Antibody variants against a DUF1508 domain-containing protein

The target, a DUF1508 domain-containing protein: MKKYYVNKKAQANGDHEVHHENCIYLPSIDNRKYLGQFSSCKDAVREAKKDYSKANGCKTCSNECHTS

The starting antibody, numbered sequentially along VH and along VL: VH: QVQLVQSGAEVKKPGASVKVSCKASGYILDEHIINWVRQAPGQGLEWMGWIRTETGFANYAQKVQGRVTMTADTSTSTAYMDLRSLRSDDTAVYYCARFVWYRDSIVIDVWGQGTTVTVSS VL: DIVMTQTPLSLSVTPGQPASISCKSSQSVVENYYGTPLYWYLQKPGQPPQLLIYKVSERFSGVPDRFSGSGSGTDFTLKISRVEAEDVGIYYCMQLSDYKPTFGQGTKVEIK

A model of the two together, with the target as the first chain:
Amino acid sequence: MKKYYVNKKAQANGDHEVHHENCIYLPSIDNRKYLGQFSSCKDAVREAKKDYSKANGCKTCSNECHTS
Amino acid sequence: QVQLVQSGAEVKKPGASVKVSCKASGYILDEHIINWVRQAPGQGLEWMGWIRTETGFANYAQKVQGRVTMTADTSTSTAYMDLRSLRSDDTAVYYCARFVWYRDSIVIDVWGQGTTVTVSS
Amino acid sequence: DIVMTQTPLSLSVTPGQPASISCKSSQSVVENYYGTPLYWYLQKPGQPPQLLIYKVSERFSGVPDRFSGSGSGTDFTLKISRVEAEDVGIYYCMQLSDYKPTFGQGTKVEIK
């Protein structure tokens, strides 16, 4: 189980990346939203999509959930 | 100017512990990742771990897992590395160094001056 | 863990001549949205390391254009087009593709 966050800022393609707490690319406090604790990024991305339909896993820390 | 200022040199005996401090000057240490990297005499750089200062979450290198604790006190802008059960091969210069966003990348831009820890019987 | 192997471990260079340092990783250094996380550092005598190159080929602020980086996948190179006395020190590559920094063993550059 790890804490997960979504970046409030969209990338150029409109995606909002999902990161776990250990990710070196975790956004600043003001730019991230806490999603909860999950055992995989799949559940975290599902939670993030409640706020951001284009939520996407970070290629570095959540690659199995990275689609674009 | 942003600086990382480390505590002074330490001489220790095997089995003791050492706690090295790393104080941010010119900025508040509140969202940075602080790395700890050591360098034994005549040797290369060895990463020991990093801490995300705002949460206290730490990630340790396998080689020192179980002997090291990294902490941060954001109220004093100071990070700490506590290395226990010291051995002679822990003799090294210990550096703190920060990860920061530079343009669109993460980089290590600022290193402390280094703290020499000597472990001898 | 990803192992970074530098060659050569030592260079002795006539002033004004080029130098080239290779860094090979045991696994591909994976490109992400933020670029390929491959870095070069210089540690001058008696000093902490300083950043030269990030994202394989981007020079950090204040780094002279005689320094250039290149490569992809597992093979990376730092070049110094004309070595100067101030370039003496130990050069390290570093990768960050698995959120855990790992350094090469270093390349000592000297003036002969």

Every structure and change in binding described here is predicted, not measured.

Does changing VH arginine 52 and phenylalanine 99 to serine affect binding at all? Prediction: yes, it weakens it relative to the starting design, our baseline. Arg52 hydrogen-bonds to the target's Cys23 backbone and touches Leu26, while Phe99 rests on target Ile24. Serines are probably too short to do the same, though the variant cannot be placed reliably.

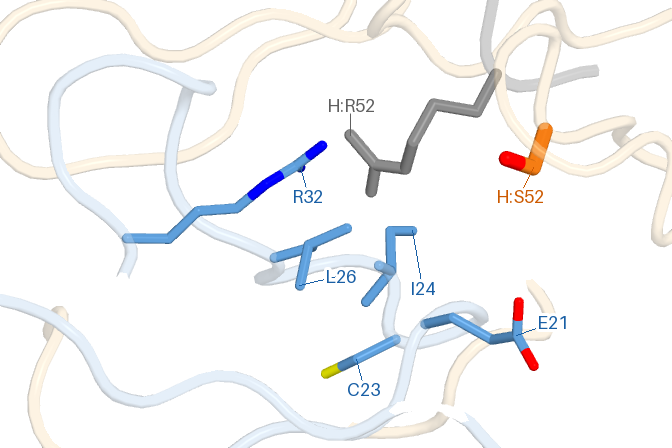
VH arginine 52 (gray) to serine (orange), with target residues including Cys23 and Leu26 in blue. Here and below, any dashes link polar atoms that lie close in one sampled model; some don't hold up in repeat predictions, and the text doesn't count them.

Is VH arginine 52 and glutamate 54 to serine, with VL asparagine 32 to tyrosine, an upgrade? Prediction: no, a downgrade. Besides Arg52's contacts, this step puts at risk Glu54's salt bridge to target Arg32 and Asn32's hydrogen bonds to target Tyr25 and Thr60. The new arrangement is uncertain.

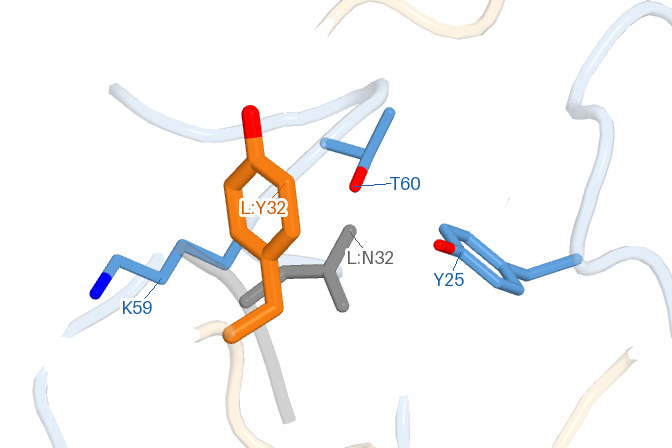
VL asparagine 32 to tyrosine, near target Tyr25, Lys59 and Thr60.

Do VH phenylalanine 57 to tyrosine, VH phenylalanine 99 to proline and VL tyrosine 99 to arginine make a weaker or stronger partner? Prediction: far weaker, it appears, with no dependable placement. Phe57 originally meets target Asn22, and the other rings flank target Ile24. Proline may distort its loop, and arginine may suit that greasy patch poorly.

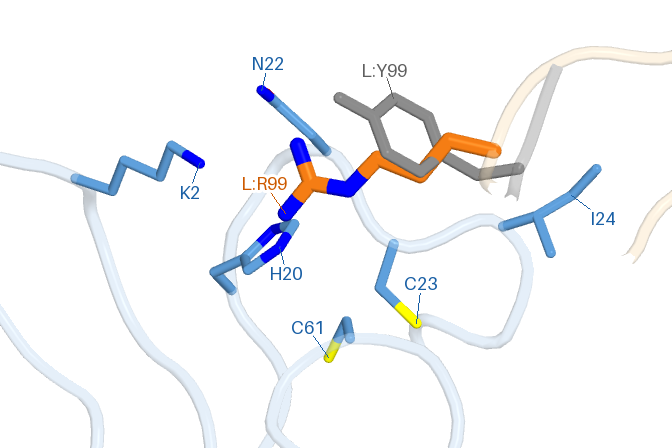
VL tyrosine 99 to arginine, overlaid on the baseline pose near target Asn22 and Ile24.

Does changing VH phenylalanine 57 and VL tyrosine 34 to serine do anything to binding? Prediction: yes, it weakens it greatly. In the baseline, Tyr34 hydrogen-bonds to target Glu17 and lies against Tyr25, while Phe57 covers target Asn22. Losing both rings plausibly strips away contact surface, but no trustworthy structure shows this.

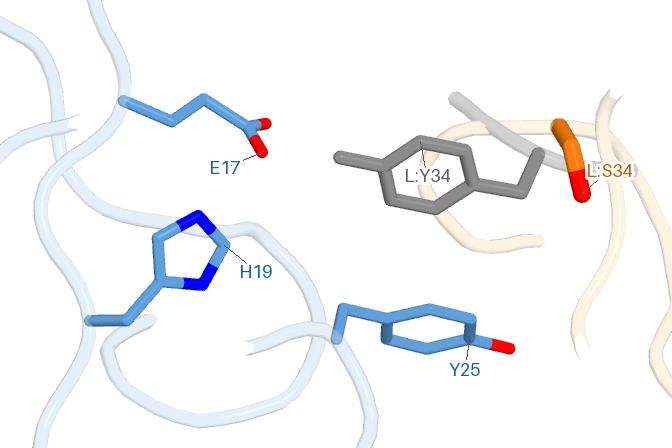
VL tyrosine 34 to serine, overlaid on the baseline pose near target Glu17, His19 and Tyr25.

Is VH phenylalanine 57 to tyrosine with VH tryptophan 101 to phenylalanine an upgrade? Prediction: no, a downgrade. The original rings meet target Asn22 and Tyr25, respectively. Staying aromatic is apparently not enough, although the variant's contacts are unresolved.

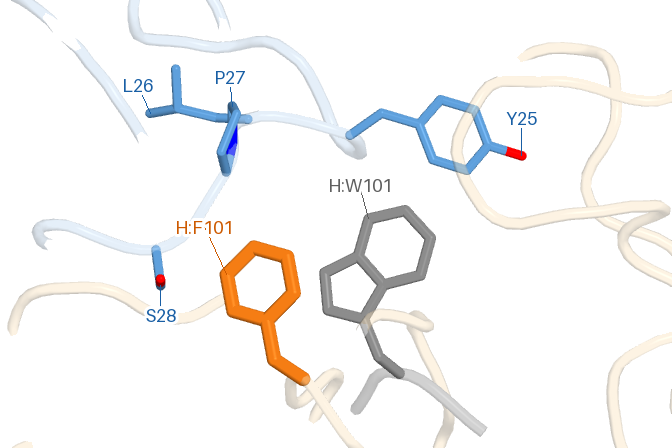
VH tryptophan 101 to phenylalanine, near target Tyr25, Leu26 and Pro27.

Do VH glutamate 31 to alanine and VH isoleucine 33 to leucine make a weaker or stronger partner? Prediction: apparently neither. Ala31 only grazes target Ile29, where glutamate made fuller contact, while Leu33 stays against target Ile24. Gains elsewhere, including a VH Arg52 hydrogen bond to the target's Glu21 backbone, may compensate. The baseline stands.

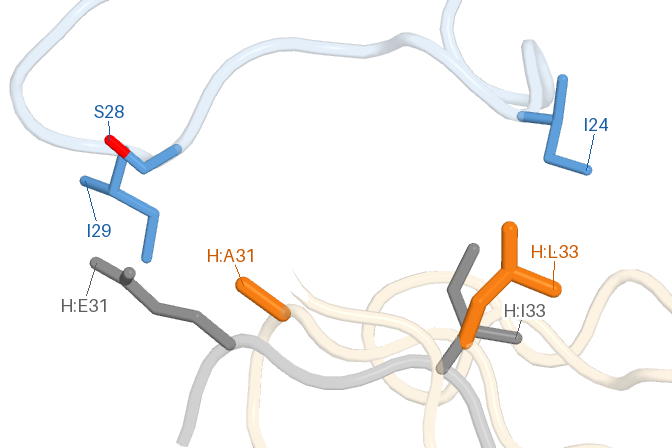
VH glutamate 31 to alanine and isoleucine 33 to leucine, near target Ile24 and Ile29.

Does VH phenylalanine 99 to tryptophan with VL tyrosine 99 to asparagine alter binding? Prediction: not really, it is neutral, so neither is kept. Both positions still touch target Ile24, and Asn99 adds hydrogen bonds to the target backbone at Asn22 and Ile24. These may only offset the loss of tyrosine's ring.

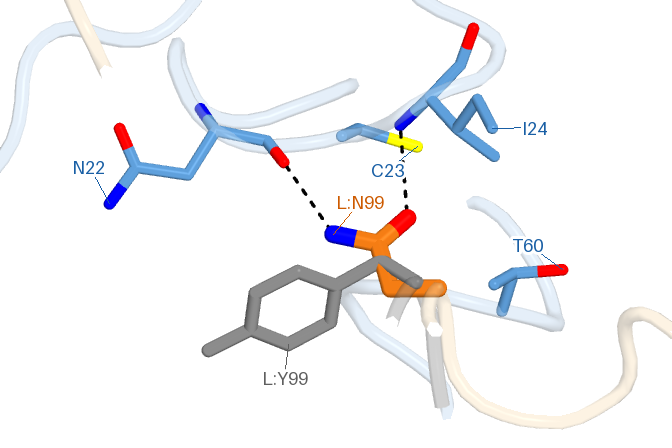
VL tyrosine 99 to asparagine, near target Asn22 and Ile24.

Is VH arginine 52 to methionine with VL tyrosine 33 to glutamine an upgrade? Prediction: no, more of a sidegrade. Met52 gives up arginine's backbone hydrogen bond but keeps touching target Leu26 and removes a positive charge near target Arg32. VL position 33 trades contact with target Gln11 for a hydrogen bond to Glu17. Gains and losses may cancel, and the baseline stays.

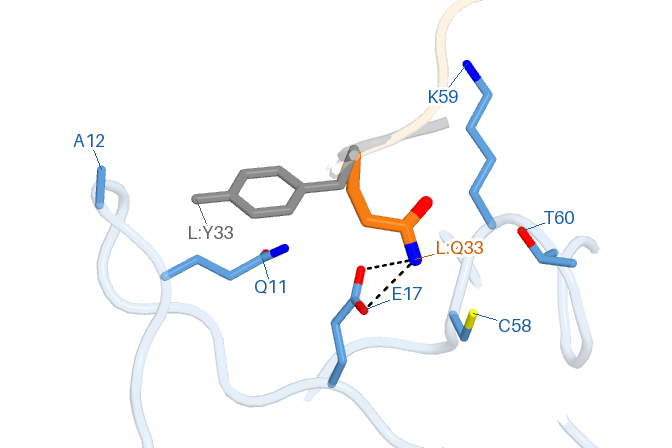
VL tyrosine 33 to glutamine, near target Gln11 and Glu17.

Do VH aspartate 30 to isoleucine and VL tyrosine 99 to glutamine make a weaker or stronger partner? Prediction: stronger, it appears, and both substitutions join the baseline. Gln99 touches target Ile24 as tyrosine does, but also hydrogen-bonds to its backbone and reaches Thr60. Elsewhere, VH gains contacts with target Glu21, Asn22 and Ile24, while VL loses hydrogen bonds to target Lys59 and Thr60. VH position 30 has no lasting target contact either way, so its contribution is unclear.

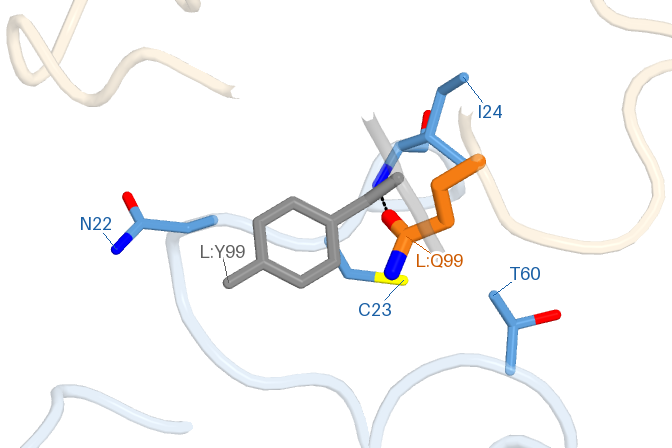
VL tyrosine 99 to glutamine, near target Ile24 and Thr60.

Is VH isoleucine 33 to valine, with VH phenylalanine 57 to tryptophan and VL proline 37 to leucine, an upgrade? Prediction: no, a downgrade. The shorter Val33 loses target Ile24, while Trp57 still meets target Asn22. Leu37 touches target Tyr25 more fully than proline, but VH Ile106 loses contact with that ring and VL Asn32 its hydrogen bond there, perhaps through crowding.

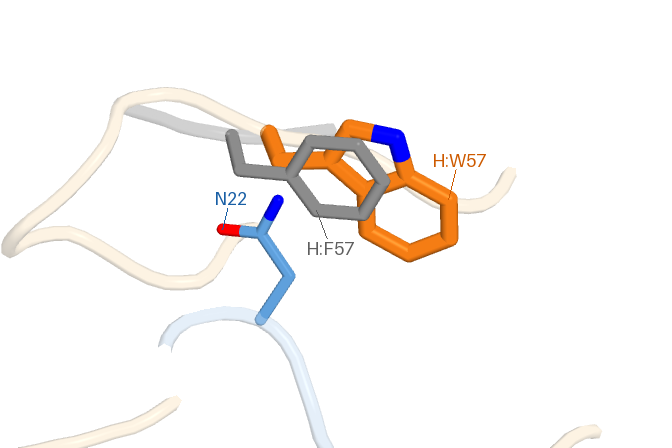
VH phenylalanine 57 to tryptophan, near target Asn22.

Does VL tyrosine 33 to serine with VL proline 101 to phenylalanine affect binding? Prediction: yes, it strengthens it, and both are carried forward. Tyr33 leans on target Gln11, Glu17 and His66 and bonds to the Ser68 backbone; the compact Ser33 instead hydrogen-bonds to target Gln11 and Glu17. Phe101 reaches target Ile24, where proline has no steady contact. Either substitution could supply the gain.

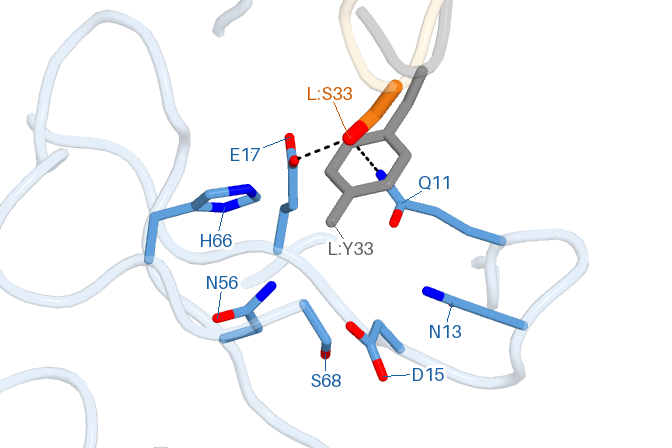
VL tyrosine 33 to serine, near target Gln11, Glu17 and His66.

Do VH isoleucine 33 to tryptophan and VH tryptophan 101 to asparagine make a weaker or stronger partner? Prediction: much weaker, it appears. Asn101 loses tryptophan's hold on target Tyr25, Pro27 and the Leu26 backbone. Trp33 spreads beyond target Ile24 onto Asn22, Cys23 and Leu26, possibly displacing VH Arg52, which loses the latter two. Broader contact at one position can come at a neighbor's expense.

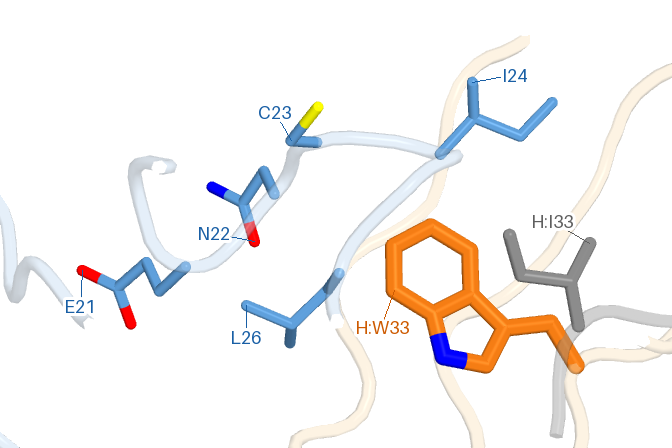
VH isoleucine 33 to tryptophan, near target Cys23, Ile24 and Leu26.

Is VL tyrosine 34 to arginine with VL leucine 96 to isoleucine an upgrade? Prediction: no, a sidegrade, leaving the baseline unchanged. Arg34 replaces hydrogen bonds to target Glu17 and His19 with a Glu17 salt bridge and stays against Tyr25. Ile96 only brushes target Ile24 and Tyr25, so looser packing may cancel any benefit from the charge pair.

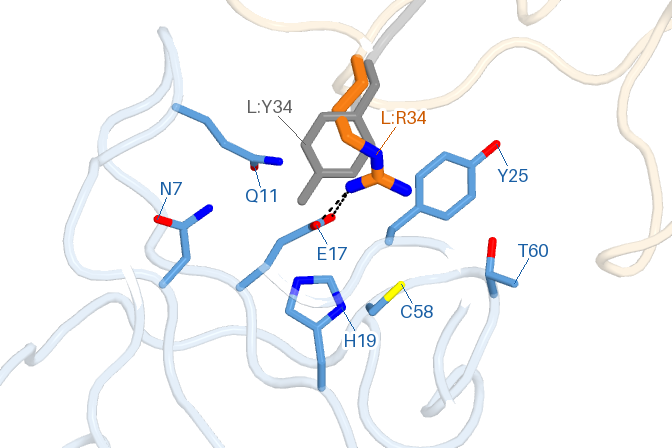
VL tyrosine 34 to arginine, near target Glu17, His19 and Tyr25.

Do VH arginine 52 to methionine and VL serine 33 to tyrosine make a weaker or stronger partner? Prediction: weaker, it appears. Met52 touches target Asn22 but loses Leu26 and the backbone bonds to Glu21 and Cys23. Tyr33 meets target Gln11 without serine's hydrogen bonds. The same methionine appears in an earlier neutral step, so the accompanying substitution or the changed surroundings may matter.

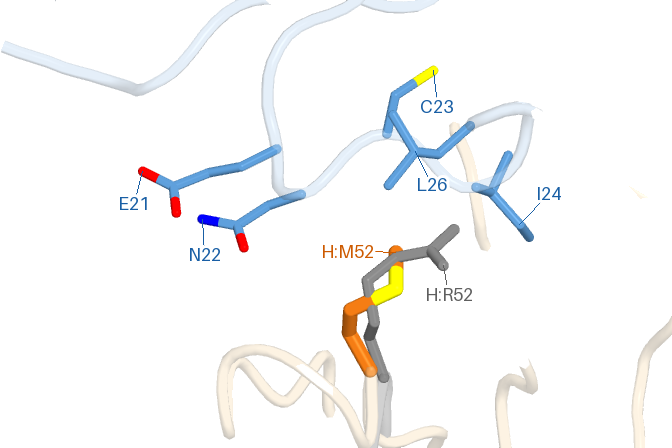
VH arginine 52 to methionine, near target Glu21, Asn22 and Cys23.

Does VH phenylalanine 99 to histidine, with VH isoleucine 106 to proline and VL serine 33 to methionine, change binding? Prediction: yes, it weakens it. His99 still meets target Ile24 but is more polar, and Pro106 keeps target Tyr25 while losing Ile24. Met33 touches target Gln11 and Glu17 without the former hydrogen bonds. Each could contribute.

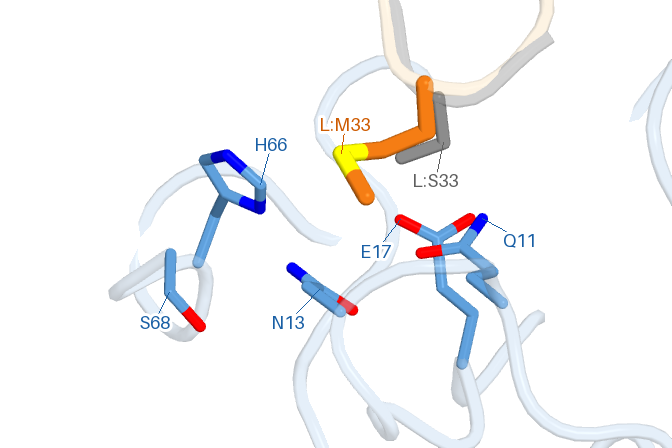
VL serine 33 to methionine, near target Gln11 and Glu17.

Is VH threonine 55 to asparagine, with VH phenylalanine 99 and isoleucine 106 to leucine, an upgrade? Prediction: yes, an upgrade, and all three are kept. Asn55 preserves threonine's hydrogen bond to target Asn22 and adds another to the Glu21 backbone. Both leucines maintain contact with target Ile24, and Leu106 with target Tyr25, while VH Asp104 gains a salt bridge to target Lys9. The added polar contacts may explain the gain.

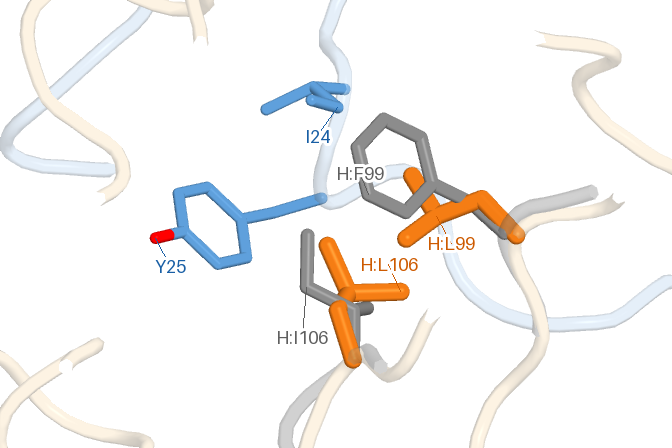
VH isoleucine 106 and phenylalanine 99 to leucine, near target Ile24 and Tyr25.

This baseline is the best design overall, predicted to bind far better than the start: VH: QVQLVQSGAEVKKPGASVKVSCKASGYILIEHIINWVRQAPGQGLEWMGWIRTENGFANYAQKVQGRVTMTADTSTSTAYMDLRSLRSDDTAVYYCARLVWYRDSLVIDVWGQGTTVTVSS VL: DIVMTQTPLSLSVTPGQPASISCKSSQSVVENSYGTPLYWYLQKPGQPPQLLIYKVSERFSGVPDRFSGSGSGTDFTLKISRVEAEDVGIYYCMQLSDQKFTFGQGTKVEIK

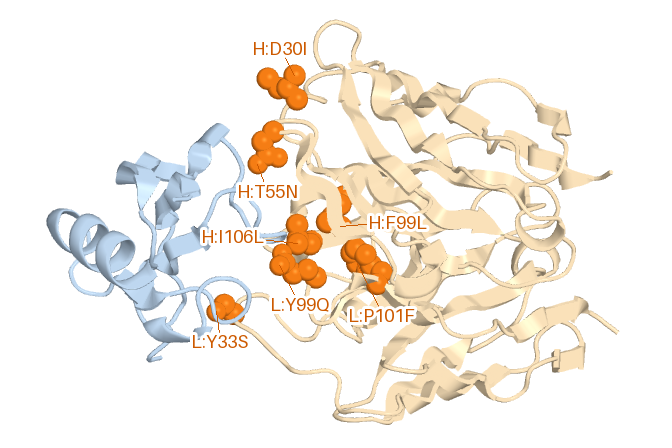
The final complex, with the target pale blue, the antibody pale orange and side chains that differ from the start as orange spheres.

The predictions favor a hydrophobic enclosure for target Ile24, built from VH Ile33, Trp50, Leu99 and Leu106 and VL Leu96 and Phe101, with VH Trp101 and VL Tyr34 against target Tyr25. VH position 99 need not be aromatic. Around this core they favor hydrogen-bonding side chains: VL Gln99 for the target's Ile24 backbone, VL Ser33 for target Gln11 and Glu17, and VH Arg52 and Asn55 for target Glu21 through Cys23. Acidic VH Glu54 and Asp104 pair with target Arg32 and Lys9.

They disfavor variants that shrink VH Trp101, put serine at VH 52 or VL 34, place proline or polar residues at VH 99, or stray from isoleucine's size at VH 33. Because substitutions come in groups, these preferences are inferences from combinations.